A tryptophan in one strand of the target offers its broad ring to the binder, alongside a second tryptophan and near an edge of exposed backbone and charged side chains. The target is a DUF4916 domain-containing protein from Paenibacillus, possibly one domain of it, and the binder is a helical minibinder of 86 residues. Nothing here was measured: all structures and outcomes are computed.

Target sequence: MAPWIEAQMWDQVQSLVPIVCTDVLLVELDEEDNLLRIGLIWRATPHQGNKWCTVGGRLYYGETIGSGIRRQLSETLGERLTVTSPVHDGQPLYVAQYAPSAAPVSGFDAVDPRKHAIGLTYAVQVAGEIEPRNEALAFEWFKPERLPPAEEIGFDQQYVLNRCLKLL

Starting binder: SDEERARAAELEERADAMVYMLNRLADEADDESDLDNIETKLRQARELMAQLGEIGNAEKIAELQRAVQRLQERMHRIEREAELQR

The predicted pose of the binder on its target:
């Protein structure tokens, strides 16, 4: 298991280097592999209250992308959930760049005021029971044509989600 | 105890989130493809109400029950419309 980083040390690390995160976009497909829904969590965000976000978080030192995806799903949605689609360490669906400030910077997709993050977004199908826990206060499926309004989406992920939907 | 206070606060926050979710679904669900998700949320809401009952939070139970009732009414409307389409 990856080591926990003490809070003061973590603050230093995330102020000095870009942080790699795995973002897990849960998807539900019909029998013809058409996208029916995406899954988001309702969670607290820095200074913005509760918002809809992807499942995700930082990748630990020494952790593969596949292990990170499975860990994030288990920690956030419970241990009765299994991944049913291929999960591999290869090409993500989308690579999102999160700026640590709201200042306009060419090439950034989104904002995380805590850090400069590189989000590797993977679309994942699951089976079993979804049991929101830890940072997830709730979980919901959304039809692609009825995503939450942008003001309810955390970290300005609306751009990332729209890009992912075009690629699915 | 501090642990009991923390759990009660967590359950209250989860109850608030569930009320929001149930009301959103009651407003937005519109056909048979929504029924499985509705049933899942109703089951989760009942489980949460049981946990709130263990700590005696009758006010949050009543809030959840009202939201559950709204969603059940929407679910029954969807079911009736689906029967008429057959």
């Amino acid at each position: 298991m990856a080591p926990w980083i003490e809070a003061q040390m973590w603050d230093q690390v995330q102020s000095l280097v870009p942080i790699v995160c795995t973002d897990v976009l849960l998807v539900e497909l019909d029998e013809e592999d058409n996208l029916l829904r995406i899954g988001l969590i309702w969670r607290a965000t820095p200074h913005q209250g509760n918002k809809w976000c992807t499942v995700g978080g930082r990748l630990y030192y020494g952790e593969t992308i596949g292990s990170g995806i499975r860990r994030q799903l288990s920690e956030t949605l419970g241990e009765r959930l299994t991944v049913t689609s291929p999960v591999h360490d290869g090409q993500p669906l989308y690579v999102a760049q999160y700026a640590p400030s709201a200042a306009p910077v060419s090439g950034f997709d989104a904002v995380d005021p805590r850090k400069h993050a590189i989000g590797l977004t993977y679309a994942v199908q699951v089976a079993g029971e979804i049991e929101p826990r830890n940072e997830a206060l709730a979980f919901e499926w959304f039809k692609p044509e009825r995503l939450p309004p942008a003001e309810e989406i955390g970290f300005d992920q609306q751009y990332v989600l729209n890009r992912c939907l075009k690629l699915l | 105890s501090d642990e009991e206070r923390a759990r009660a606060a967590e359950l209250e926050e989860r109850a608030d989130a569930m009320v929001y979710m149930l009301n959103r679904l009651a407003d937005e669900a519109d056909d048979e493809s929504d029924l499985d998700n509705i049933e899942t949320k109703l089951r989760q809401a009942r489980e949460l109400m049981a946990q709130l009952g263990e700590i005696g939070n009758a006010e949050k139970i009543a809030e959840l029950q009202r939201a559950v009732q709204r969603l059940q009414e929407r679910m029954h409307r969807i079911e009736r419309e689906a029967e008429l389409q057959r």

The binder meets the target through its first two helices and the loop between them. Each step mutates the running best and is compared with it.

The first step is Arg14Ser, in helix 1, where the arginine hydrogen-bonds to the backbone of target Ala136. The modelled interaction gets much weaker, and the mutation is dropped. The variant cannot be placed reliably on the target, probably because serine is too short to reach that backbone.

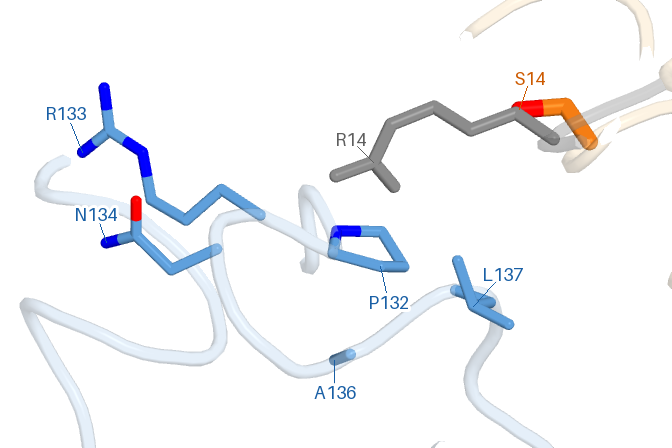
Arg14Ser near target Asn134, Ala136 and Leu137, with the old side chain gray, the new one orange and target residues blue. Throughout, dashed lines are the polar contacts of just the one model drawn; the discussion ignores those that don't recur across predictions.

Met21Val and Leu25Arg follow, both in helix 1. The methionine rests on target Trp52 and Ala138, the leucine on target Glu140. This variant is expected to be a much stronger binder and becomes the running best. Val21 retains the Trp52 contact, while Arg25 forms a salt bridge with Glu140 and a hydrogen bond to the target's Trp141 backbone. A positive charge plausibly suits the glutamate better than leucine does, although neither mutation is tested alone.

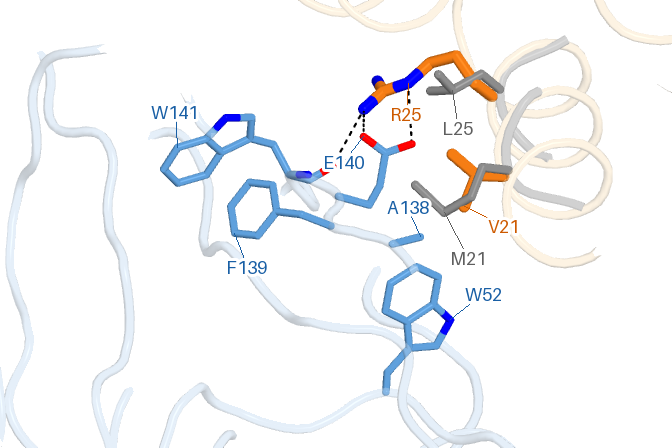
Met21Val and Leu25Arg with target Trp52, Ala138, Glu140 and Trp141.

Asn23Asp alters a helix 1 residue with no lasting target contact. The modelled interaction is essentially unchanged, and the asparagine stays. The aspartate finds no partner either, which probably explains the indifference, though binder Arg25 loses its backbone hydrogen bond.

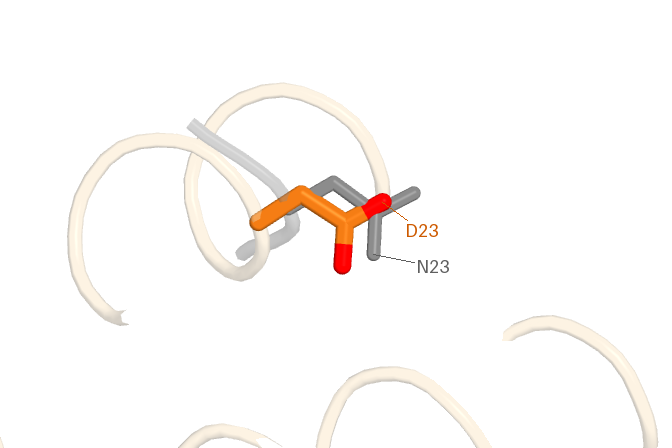
Asn23Asp, with no target residue near enough to draw.

The next step combines Glu13Gln, Met18Gln and Glu28His in helix 1. Binder Glu13 lies against target Leu137, Met18 has no stable contact, and the backbone of binder Glu28 hydrogen-bonds to target Arg146. The modelled interaction gets stronger, so all three are kept. Gln13 only grazes Leu137, His28 preserves the backbone bond, and Gln18 hydrogen-bonds to the Leu137 backbone. That new bond may help, as may those binder Arg24 and Gln44 gain to the target's Arg146 backbone and Glu129, but the credit cannot be divided.

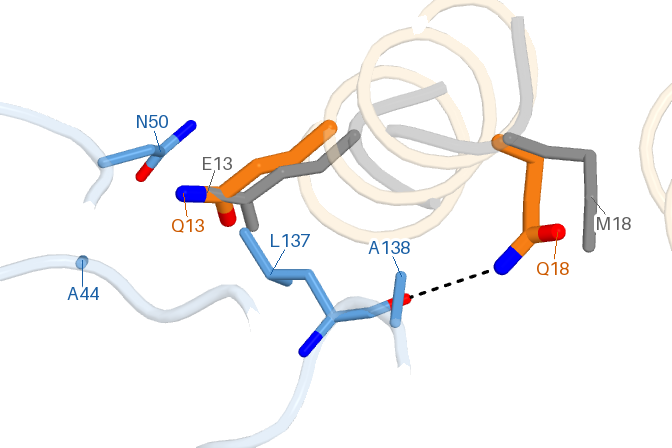
Glu13Gln and Met18Gln near target Leu137 and Ala138.

Lys41Asn, in helix 2, replaces a lysine that bonds to the backbone of target Phe139 and pairs with target Glu140. The result is expected to be a weaker binder and is set aside. Asn41 scarcely reaches Glu140, suggesting that this position needs length, positive charge or both.

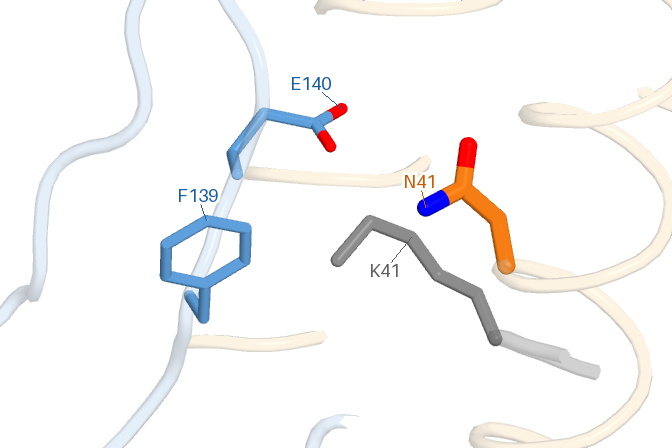
Lys41Asn with target Phe139 and Glu140.

Gln13Tyr, Arg14Ser and Ser33Tyr come together. Gln13 brushes target Leu137, while Arg14 now packs against it and bonds to the target backbone at Asn134 and Ala136. Ser33, in helix 2, hydrogen-bonds to target Arg37. The modelled interaction becomes far weaker, and none is retained. No dependable binding arrangement emerges. Since Arg14Ser had this effect alone, the tyrosines cannot be judged.

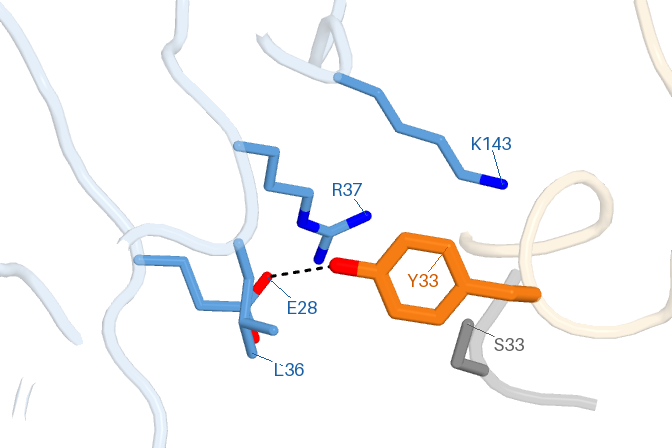
Ser33Tyr among target Glu28, Leu36, Arg37 and Lys143.

Arg14Gln is then paired with Arg43Lys. Arg14 holds the target's Asn134–Leu137 stretch, and Arg43, in helix 2, forms a salt bridge with target Glu129. A much weaker binder is expected, and both arginines remain. Lys43 maintains the bridge, whereas Gln14 makes no lasting contact. Position 14 is thus the likelier cause: glutamine can donate hydrogen bonds but lacks arginine's reach and charge.

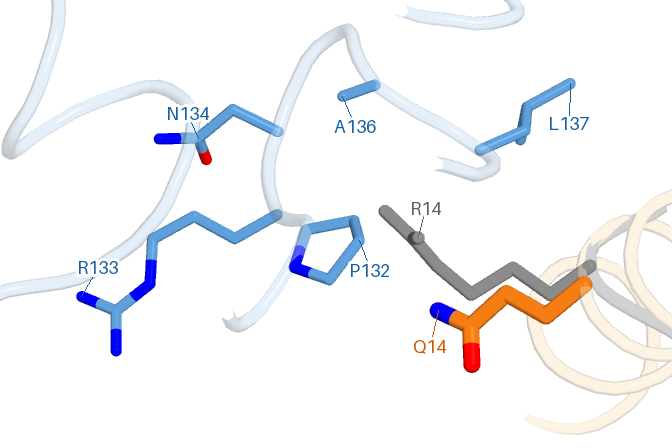
Arg14Gln beside target Asn134, Ala136 and Leu137.

Gln13Arg, Ala17Val and Asn37Ser change two helix 1 residues that touch target Leu137, Gln13 only lightly, and a helix 2 asparagine that skims target Trp141. The modelled interaction gets much weaker, and the set is discarded. The binder's placement becomes uncertain, so contacts offer no explanation. A branched valine may crowd Leu137, but either other mutation could be responsible.

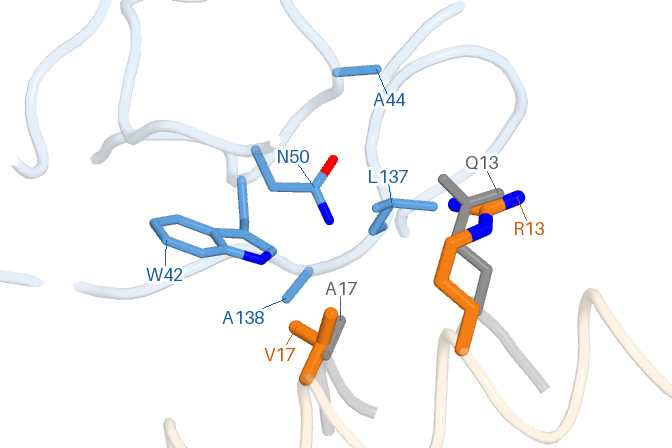
Ala17Val and Gln13Arg near target Trp42, Leu137 and Ala138.

Gln18Arg, Lys41Gln and Arg43Met act on three polar links: Gln18 to the target's Leu137 backbone, Lys41 to its Phe139 backbone and Glu140, and Arg43 to its Glu129. This design is expected to be a far weaker binder and goes no further. Arg18 and Met43 have no stable partners, and Gln41 keeps only a hydrogen bond to Glu140. The loss of salt bridges and backbone bonds probably adds up.

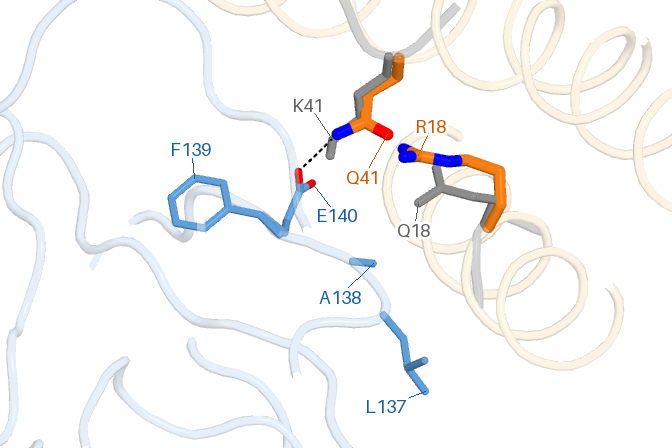
Lys41Gln and Gln18Arg along target Leu137, Ala138, Phe139 and Glu140.

Arg14Met, Ala17Trp and Ser33Ala replace the arginine on the target's Asn134–Leu137 stretch, the alanine against target Leu137 and the serine bonded to target Arg37. The modelled interaction weakens greatly, leaving the running best in place. No trustworthy complex is obtained. Methionine cannot supply arginine's hydrogen bonds and tryptophan may be too bulky, though these effects are not separated.

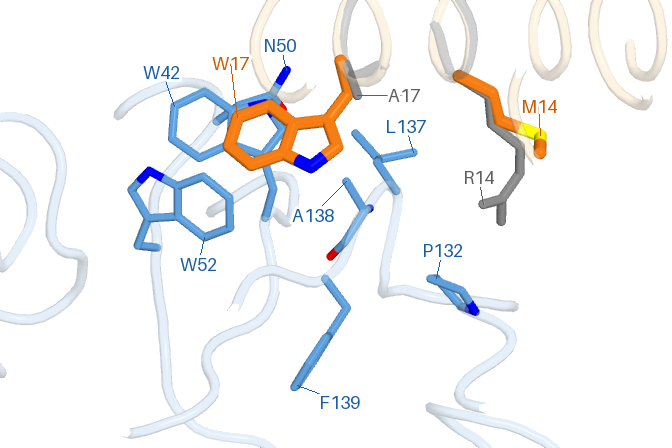
Ala17Trp and Arg14Met, laid onto the earlier design's pose, near target Trp42, Trp52 and Leu137.

Arg14Ala and Ser33Ala trim the side chains that bond to the target's Asn134 and Ala136 backbone and to its Arg37. The variant is expected to be a much weaker binder and is not kept. Neither alanine holds a contact. Given the other substitutions at position 14, losing the arginine probably suffices to explain this.

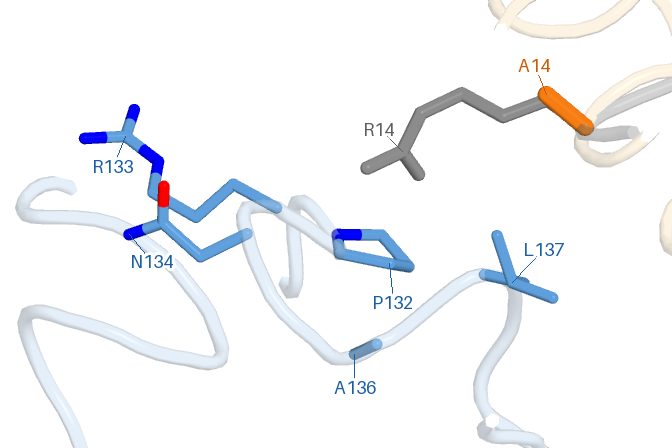
Arg14Ala beside target Asn134, Ala136 and Leu137.

Gln44Leu, in helix 2, exchanges a glutamine that hydrogen-bonds to target Glu129 and the backbone of target Ile130. The modelled interaction gets stronger, and the leucine joins the running best. It packs against target Pro132, while binder Ser33 gains a bond to target Lys143 and binder Asn37 settles on target Trp141. Covering the nonpolar proline ring may be worth more than hydrogen bonds for which water competes.

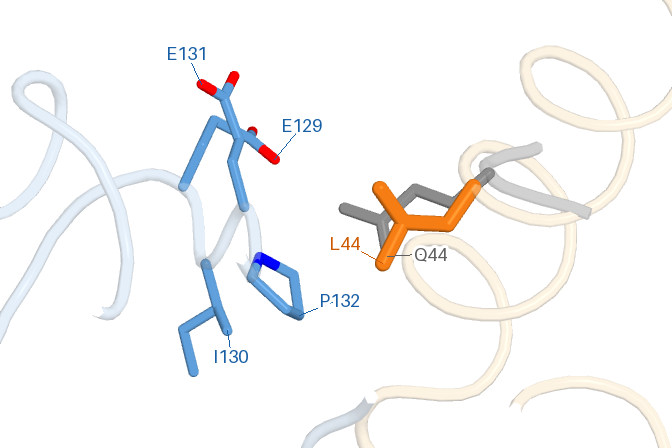
Gln44Leu with target Glu129, Ile130 and Pro132.

Asp30Glu, Asn37His and Ala62Arg span the loop and helices 2 and 3. Asp30 pairs with target Arg146, Asn37 rests on target Trp141, and Ala62 has no regular contact. A stronger binder is expected, and all three are carried forward. Glu30 bridges both Lys143 and Arg146, and His37 hydrogen-bonds to target Glu28 while packing against target Arg37 and Trp141. Binder Ser33 and Asp34 switch to target Arg37, and Arg62 finds no partner. The longer acid and the polar ring are plausible contributors, though neither is isolated.

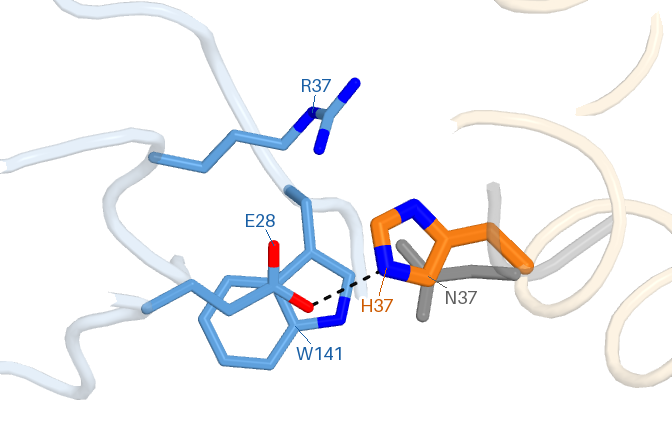
Asn37His with target Glu28, Arg37 and Trp141.

Tyr20Pro accompanies Ser33Met. Tyr20, in helix 1, lies on target Trp42 and Trp52 and hydrogen-bonds to target Glu152, while Ser33 bonds to target Arg37. The modelled interaction gets far weaker, and both are dropped. Met33 touches target Leu36, but Pro20 has no lasting contact. Losing the aromatic packing is the likely cost, and proline may also distort the helix.

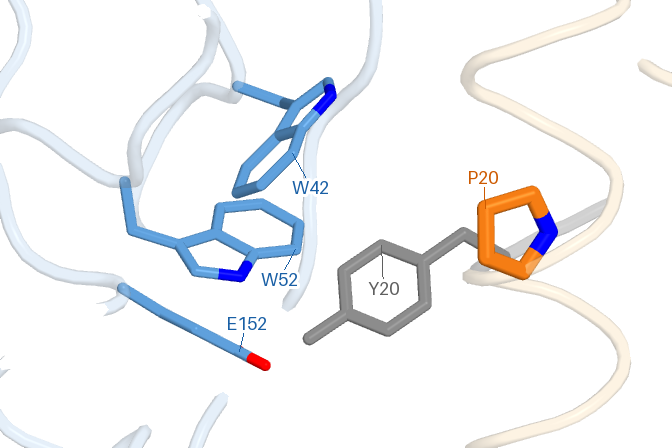
Tyr20Pro with target Trp42, Trp52 and Glu152.

Arg25Val and Glu30Asp alter the binder's salt bridges to target Glu140 and to target Lys143 and Arg146, respectively. The pair is expected to give a much weaker binder and is rejected. Asp30 keeps both bridges, but Val25 hardly touches Glu140, and binder Gln18 loses its backbone bond. This points toward the charge at position 25, in agreement with the earlier step that introduced it.

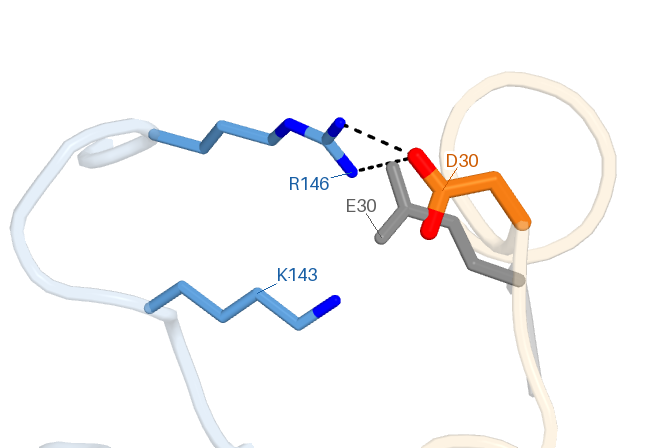
Glu30Asp with target Lys143 and Arg146.

Tyr20Ala and His37Phe replace the tyrosine on target Trp42, Trp52 and Glu152 and the histidine among target Glu28, Arg37 and Trp141. The modelled interaction is much weaker, and the running best stands. Ala20 makes no stable contact. Phe37 packs against target Glu28 and Trp141 without a hydrogen bond, and binder Glu30 and Asp34 each lose a salt bridge. Since alanine suits helices, the missing tyrosine ring may be what both position 20 variants have in common, although phenylalanine could share the blame.

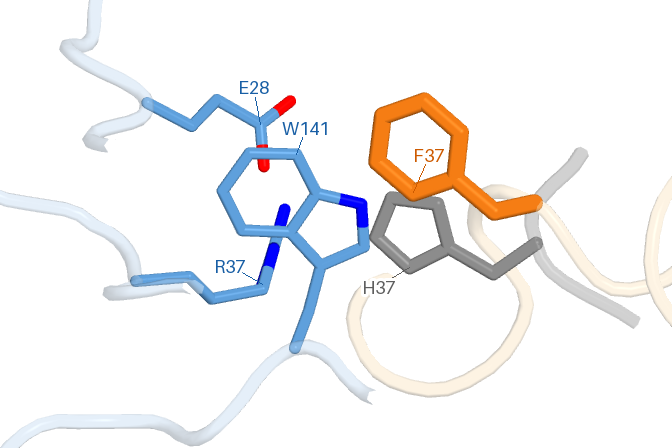
His37Phe with target Glu28, Arg37 and Trp141.

The best design overall carries Glu13Gln, Met18Gln, Met21Val, Leu25Arg, Glu28His, Asp30Glu, Asn37His, Gln44Leu and Ala62Arg. Its interface is modelled with confidence, and it is expected to be a much stronger binder than the starting design.

Its sequence is: SDEERARAAELEQRADAQVYVLNRRADHAEDESDLDHIETKLRLARELMAQLGEIGNAEKIRELQRAVQRLQERMHRIEREAELQR

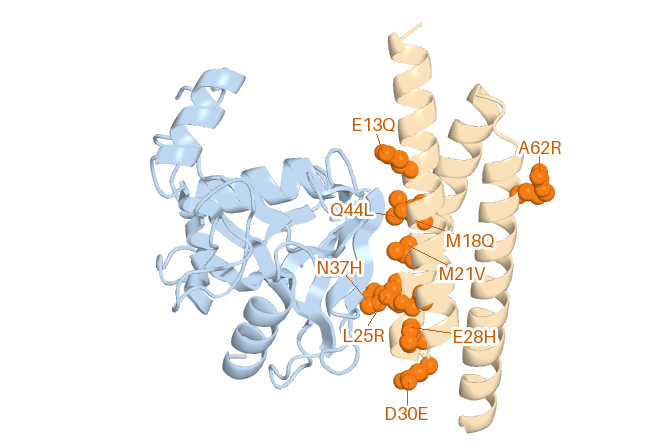
The final complex, with the target pale blue, the binder pale orange and side chains that differ from the start as orange spheres.

The predictions favor a binder that covers the target's tryptophans and reaches its exposed backbone and charges. Single mutations support arginine at binder position 14 for the Asn134–Leu137 stretch, lysine at 41 for Phe139 and Glu140, and leucine at 44, although its Pro132 contact does not persist in the final model. Combined mutations suggest tyrosine at 20 and valine at 21 on the Trp42 and Trp52 patch, glutamine at 18 for the Leu137 backbone, arginine at 25 for Glu140, a positive residue at 43 for Glu129, an acid at 30 for Lys143 and Arg146, and histidine at 37 between target Glu28 and Trp141. They weigh against replacing Arg14, removing the ring at 20, neutralizing 25 or 41 and, more tentatively, enlarging Ala17.